# Nanobody design review: sporulation protein YabP

The target is sporulation protein YabP from Alicyclobacillaceae.

Target sequence: MSDASVHHVQLENRQRAEITGVTSVESFDITEFTLTTSAGVLQVHGADLHMKHLDLESGHVIIEGLVTGMQYLPESKKKRGLTTRLKW

Starting nanobody, numbered sequentially: QVQLVESVGGLVQPGDSLRLSCAASGPTSRIKSIAWFRQVPGKEREFVSHIYVFGMTNYADSVEGRFTISRDSAKRTVYLQMNTLAPEDTAAYYCAADTGRGIRGRKPENFDSWGQGTLVTVSS

All structures and binding changes here are computed predictions, not laboratory measurements.

## 1. Y52T and R104K

Flagging Y52T with R104K: predicted to bind far more loosely than the starting design, which remains the reference. Y52 in CDR2 rests against target L54, while R104 in CDR3 only grazes target S24 and L56. The candidate cannot be placed reliably. Losing the aromatic ring may be responsible, but the replacements are not separated.

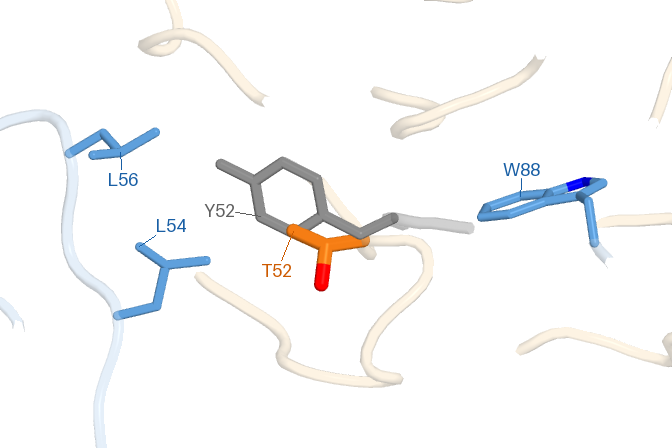
Y52T near target L54, L56 and W88, with the old side chain gray, the new one orange and target residues blue. Throughout, dashed lines are the polar contacts of just the one model drawn; only those that persist from model to model count as bonds in the text.

## 2. G105K

Model output for G105K: improved binding to the target. The CDR3 glycine hardly reaches target L56 and E57, whereas lysine lies against both, and binder I103 gains contact with target L54. A long, positive side chain plausibly suits this pairing of leucine and glutamate. The candidate becomes the reference.

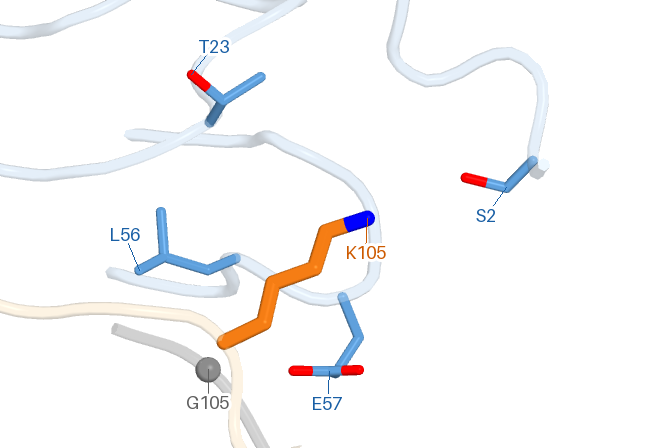
G105K beside target T23, L56 and E57.

## 3. M56L

Status of M56L: predicted affinity about level with the reference. In CDR2, methionine contacts target M51 and L54, while leucine meets target M51, K52 and H53. Binder N58 gains a hydrogen bond to the target L54 backbone, and binder R106 a salt bridge to target D55. These bring no evident benefit, and methionine stays.

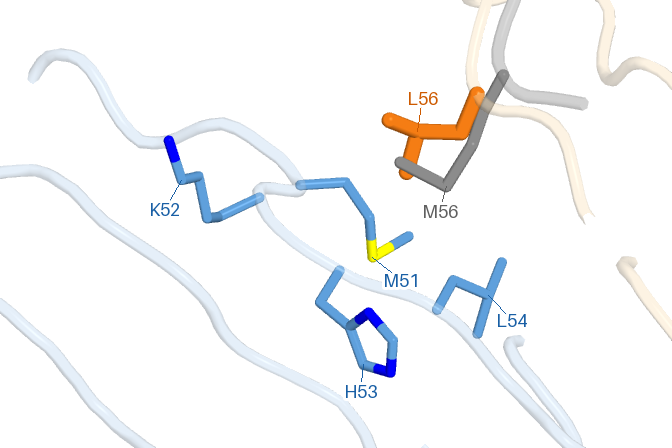
M56L alongside target M51, K52, H53 and L54.

## 4. F54N and N110D

Flagging F54N with N110D: expected to be far looser than the reference. F54 in CDR2 leans on target F28, and N110 in CDR3 has no lasting target contact. The pair removes an aromatic ring and adds a negative charge, but no dependable pose emerges to show which matters. The reference stands.

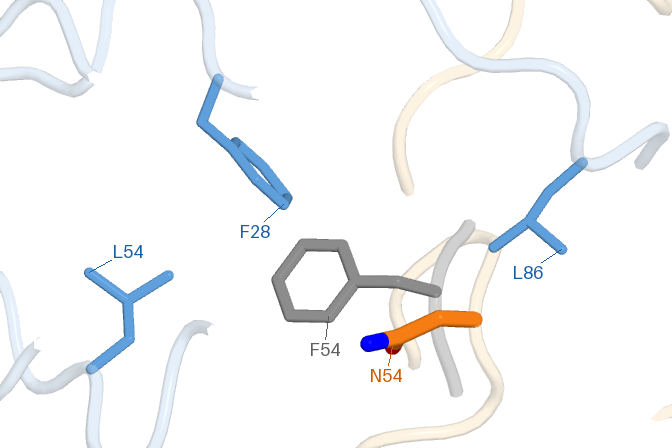
F54N laid onto the earlier design's pose, near target F28, L54 and L86.

## 5. V53F, F54N and R106Y

Model output for V53F, F54N and R106Y: severely impaired binding, so the reference holds. Binder V53 sits against target L86 and W88, and binder F54 against target F28. Binder R106 contacts target E57 and makes a backbone hydrogen bond to it. Either new ring might crowd its site, though the candidate's placement is too uncertain to tell.

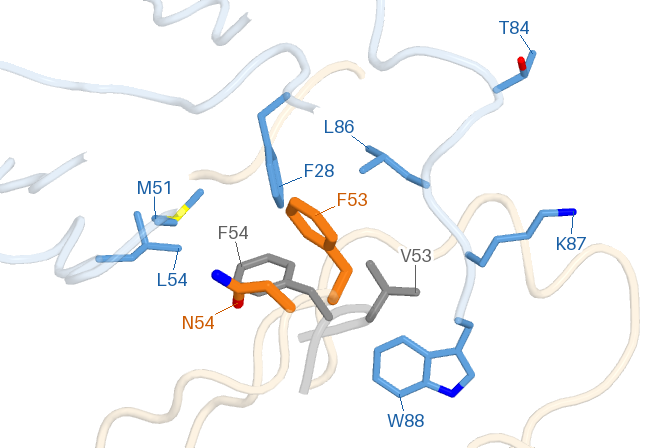
V53F and F54N among target F28, L86, K87 and W88.

## 6. T28I, F54N and K105G

Status of T28I, F54N and K105G: predicted affinity greatly diminished, and the candidate is dropped. T28 in CDR1 only brushes target W88, while binder F54 meets target F28. K105G removes the helpful lysine beside target L56 and E57, which probably contributes. Without a trustworthy pose, the loss cannot be divided among the replacements.

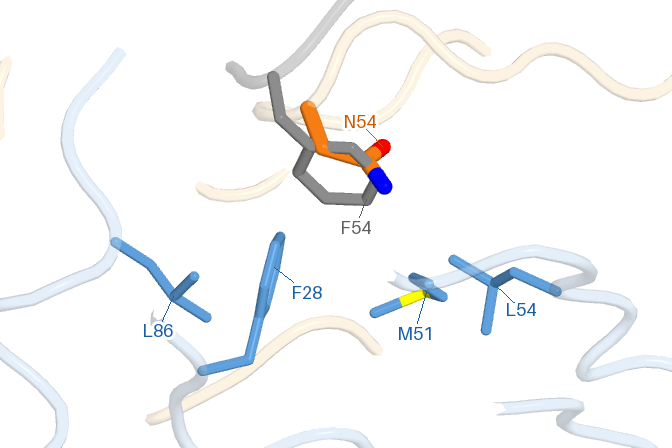
F54N near target F28, M51, L54 and L86.

## 7. F54N and I103L

Flagging F54N with I103L: predicted tighter than the reference, and both are carried forward. Binder N54 still contacts target F28. In CDR3, L103 keeps isoleucine's packing and backbone-to-backbone hydrogen bond with target V25, but trades target L54 and L82 for F28. Binder N58 gains a hydrogen bond to the target L54 backbone.

Leucine may supply hydrophobic cover for target F28 as the binder's ring disappears, though neither replacement is isolated. F54N is evidently tolerable here, so its earlier failures seem to depend on the accompanying replacements.

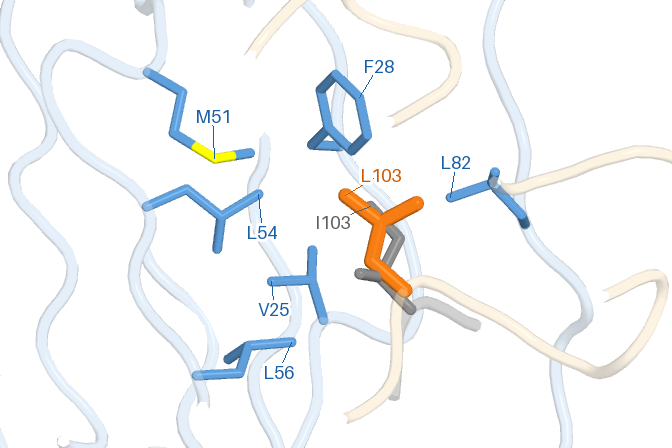
I103L among target V25, F28, L54 and L82.

## 8. I31R

Model output for I31R: sharply impaired binding, with no reliable placement on the target. I31 in CDR1 lies against target W88. Arginine likely puts a charge where the tryptophan ring needs a compact, nonpolar neighbour. Isoleucine stays.

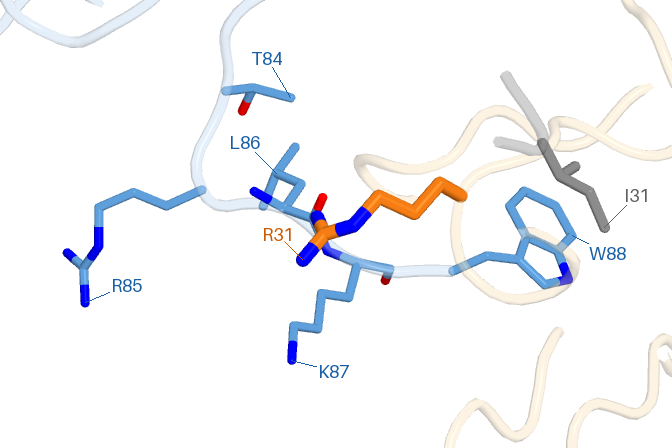
I31R laid onto the earlier design's pose, near target R85, K87 and W88.

## 9. T28Y, N58K and L103Y

Status of T28Y, N58K and L103Y: computed affinity far below the reference, which is kept. Binder T28 skims target W88, N58 bonds to the target L54 backbone, and L103 fits against target V25 and F28. Tyrosine may be too bulky for that last site, but the pose is unresolved and the other replacements could contribute.

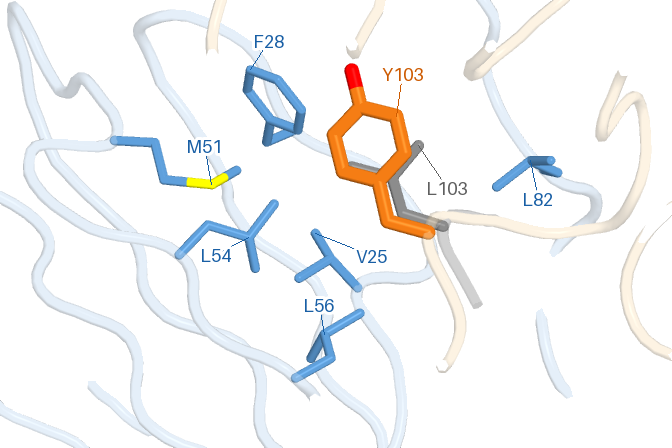
L103Y among target V25, F28, M51 and L54.

## 10. Y52F, L103F and R104S

Flagging Y52F, L103F and R104S: modelled as far looser, and not adopted. In the reference, Y52 contacts target L54, L103 meets target V25 and F28, and R104 scarcely reaches target L56. Again a ring at binder position 103 accompanies an uncertain pose, suggesting a size limit without proving one.

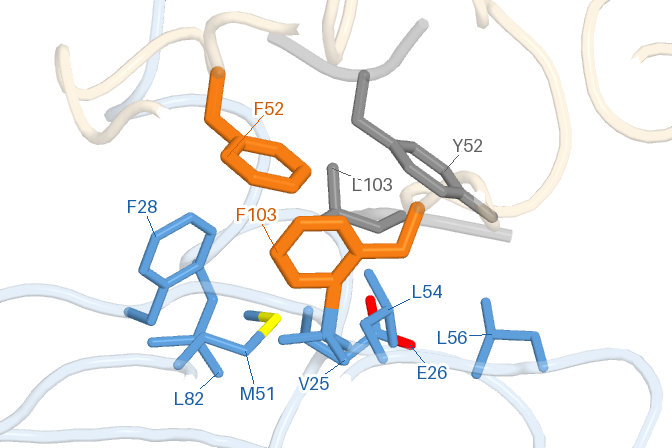
L103F and Y52F near target V25, F28, L54 and L56.

## 11. M56Y

Model output for M56Y: essentially unaltered binding. Methionine touches target M51, H53 and L54; tyrosine lies along target K52, H53 and L54 and hydrogen-bonds to the backbone of target M51 and K52. Binder Y52 picks up target L56, but binder K32, I51 and N58 lose their respective contacts with target L82, W88 and L54. Gains and losses appear to cancel, and methionine stays.

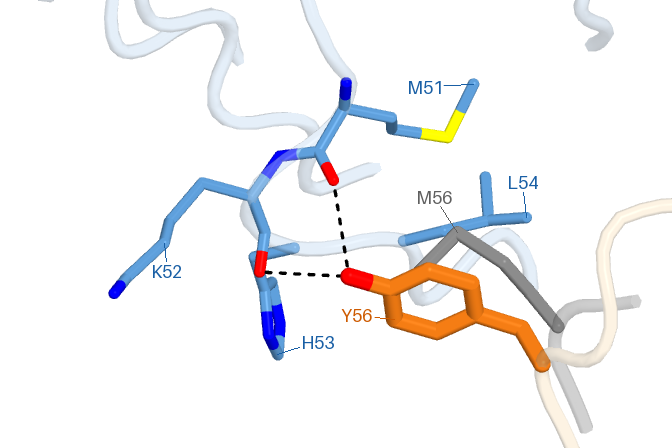
M56Y alongside target M51, K52, H53 and L54.

## 12. N58S

Status of N58S: predicted affinity roughly retained. Asparagine's hydrogen bond to the target L54 backbone disappears, and the shorter serine finds no consistent partner. That bond therefore seems to contribute little. The reference keeps N58.

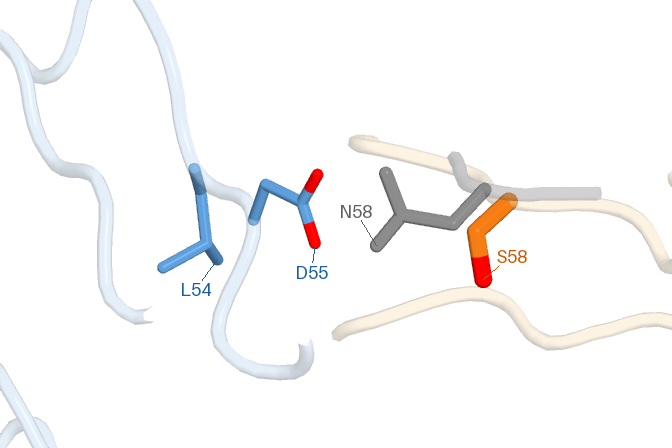
N58S near target L54 and D55.

## 13. R106H

Flagging R106H: predicted far looser than the reference, so arginine stays. Histidine loses both the packing and the backbone hydrogen bond with target E57. The pose shifts, separating binder K32 from target L82 and binder I51 from target W88. Arginine's reach and charge may help seat CDR3 beside the glutamate.

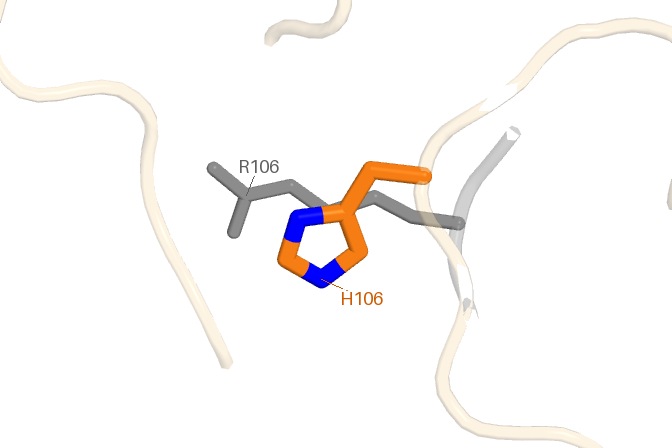
R106H with the old binder laid onto the new pose and no target residue close enough to draw.

## 14. S29G, S33T and V53I

Model output for S29G, S33T and V53I: greatly improved binding, and all three enter the reference. In CDR1, position 29 still lacks a stable contact and position 33 still only grazes target W88. Binder I53 keeps valine's contacts with target L86, K87 and W88 and adds T84.

Binder K32 moves from target L82 to T83, R101 gains a hydrogen bond to the target G81 backbone, and the G102 backbone bonds to target T83. Binder I51 loses target W88. Isoleucine's extra carbon may fit this target loop better, but the CDR1 replacements could also contribute through loop shape.

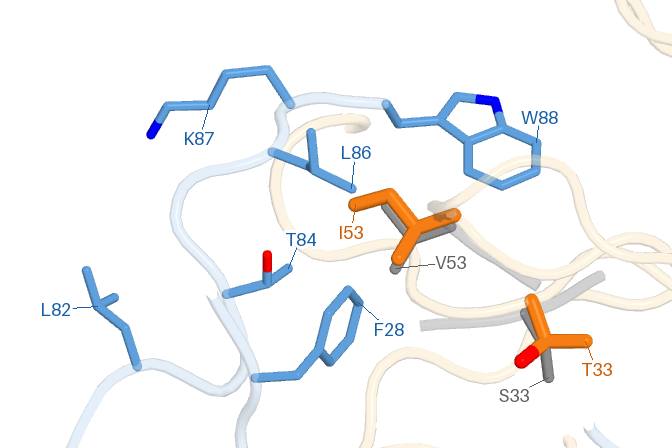
V53I and S33T near target T84, L86, K87 and W88.

## 15. T28S and N58E

Status of T28S with N58E: predicted affinity diminished, and neither is kept. Binder position 28 remains at the fringe of target W88. Binder E58 gives up the bond to the target L54 backbone and brings negative charge near target D55 and E57, although binder R106 gains a salt bridge with the latter. Since N58S loses the same bond harmlessly, repulsion is the likelier explanation, with T28S not excluded.

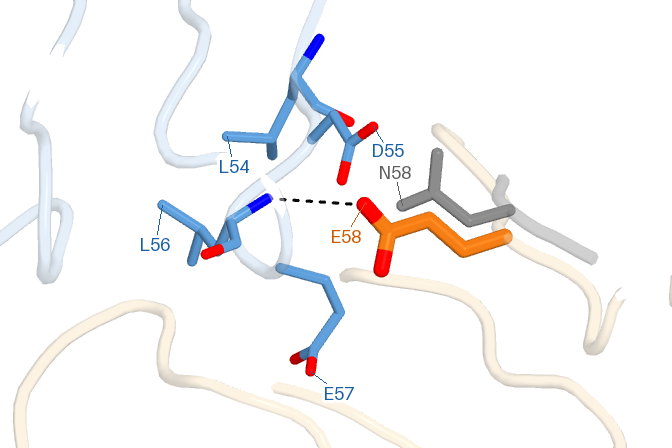
N58E near target L54, D55, L56 and E57.

## 16. I34Y

Flagging I34Y: expected to be far looser, leaving the reference unchanged. The CDR1 isoleucine rests on target W88, while tyrosine holds no steady contact. Binder I31, K32 and I53 also lose target W88, T83 and T84, respectively. The larger ring probably distorts the site that receives the target's tail.

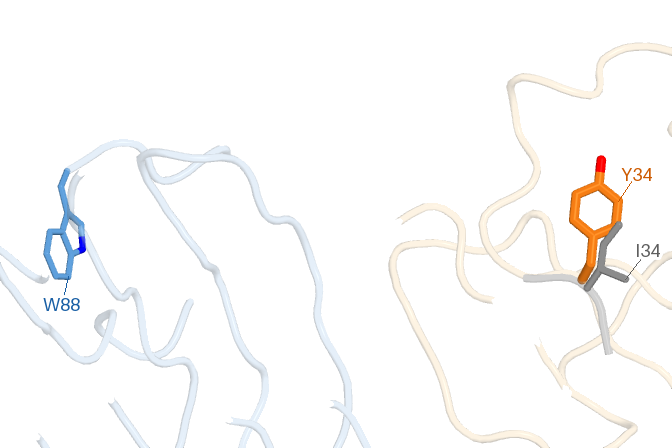
I34Y beside target W88.

## What YabP wants from a binder

The best design carries S29G, S33T, V53I, F54N, I103L and G105K. It has a confidently modelled interface and is predicted to bind far better than the start.

Final sequence: QVQLVESVGGLVQPGDSLRLSCAASGPTGRIKTIAWFRQVPGKEREFVSHIYINGMTNYADSVEGRFTISRDSAKRTVYLQMNTLAPEDTAAYYCAADTGRGLRKRKPENFDSWGQGTLVTVSS

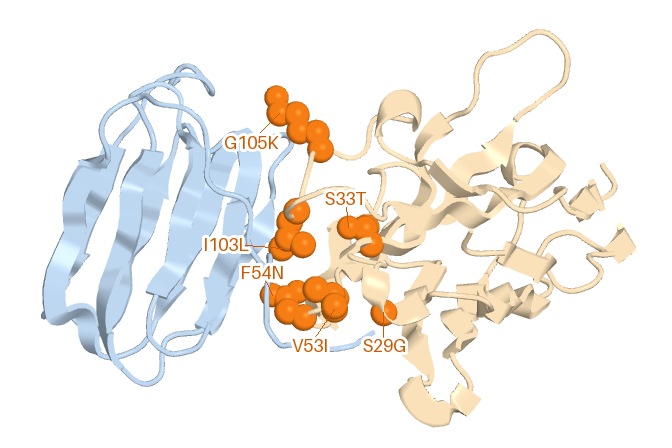
The final complex, with the target pale blue, the binder pale orange and side chains that differ from the start as orange spheres.

The predictions favor a largely aliphatic site around target W88, formed by binder I31, I34 and I53 with framework R71 and V78. Along the target's strands, they favor L103 against target V25 and F28, with its backbone hydrogen bond intact and N54 as its partner. Binder Y52 covers target L54, though it is never varied alone.

Near target E57, the predictions favor the long, positive side chains of binder K105 and R106. Binder position 56 tolerates leucine or tyrosine, and 58 tolerates serine, so an added hydrogen bond is no guarantee of a gain.

They disfavor arginine at binder position 31, tyrosine at 34 and histidine at 106. Aromatic rings at 103 and negative charge at 58 also look unfavorable, although that evidence comes only from combined replacements.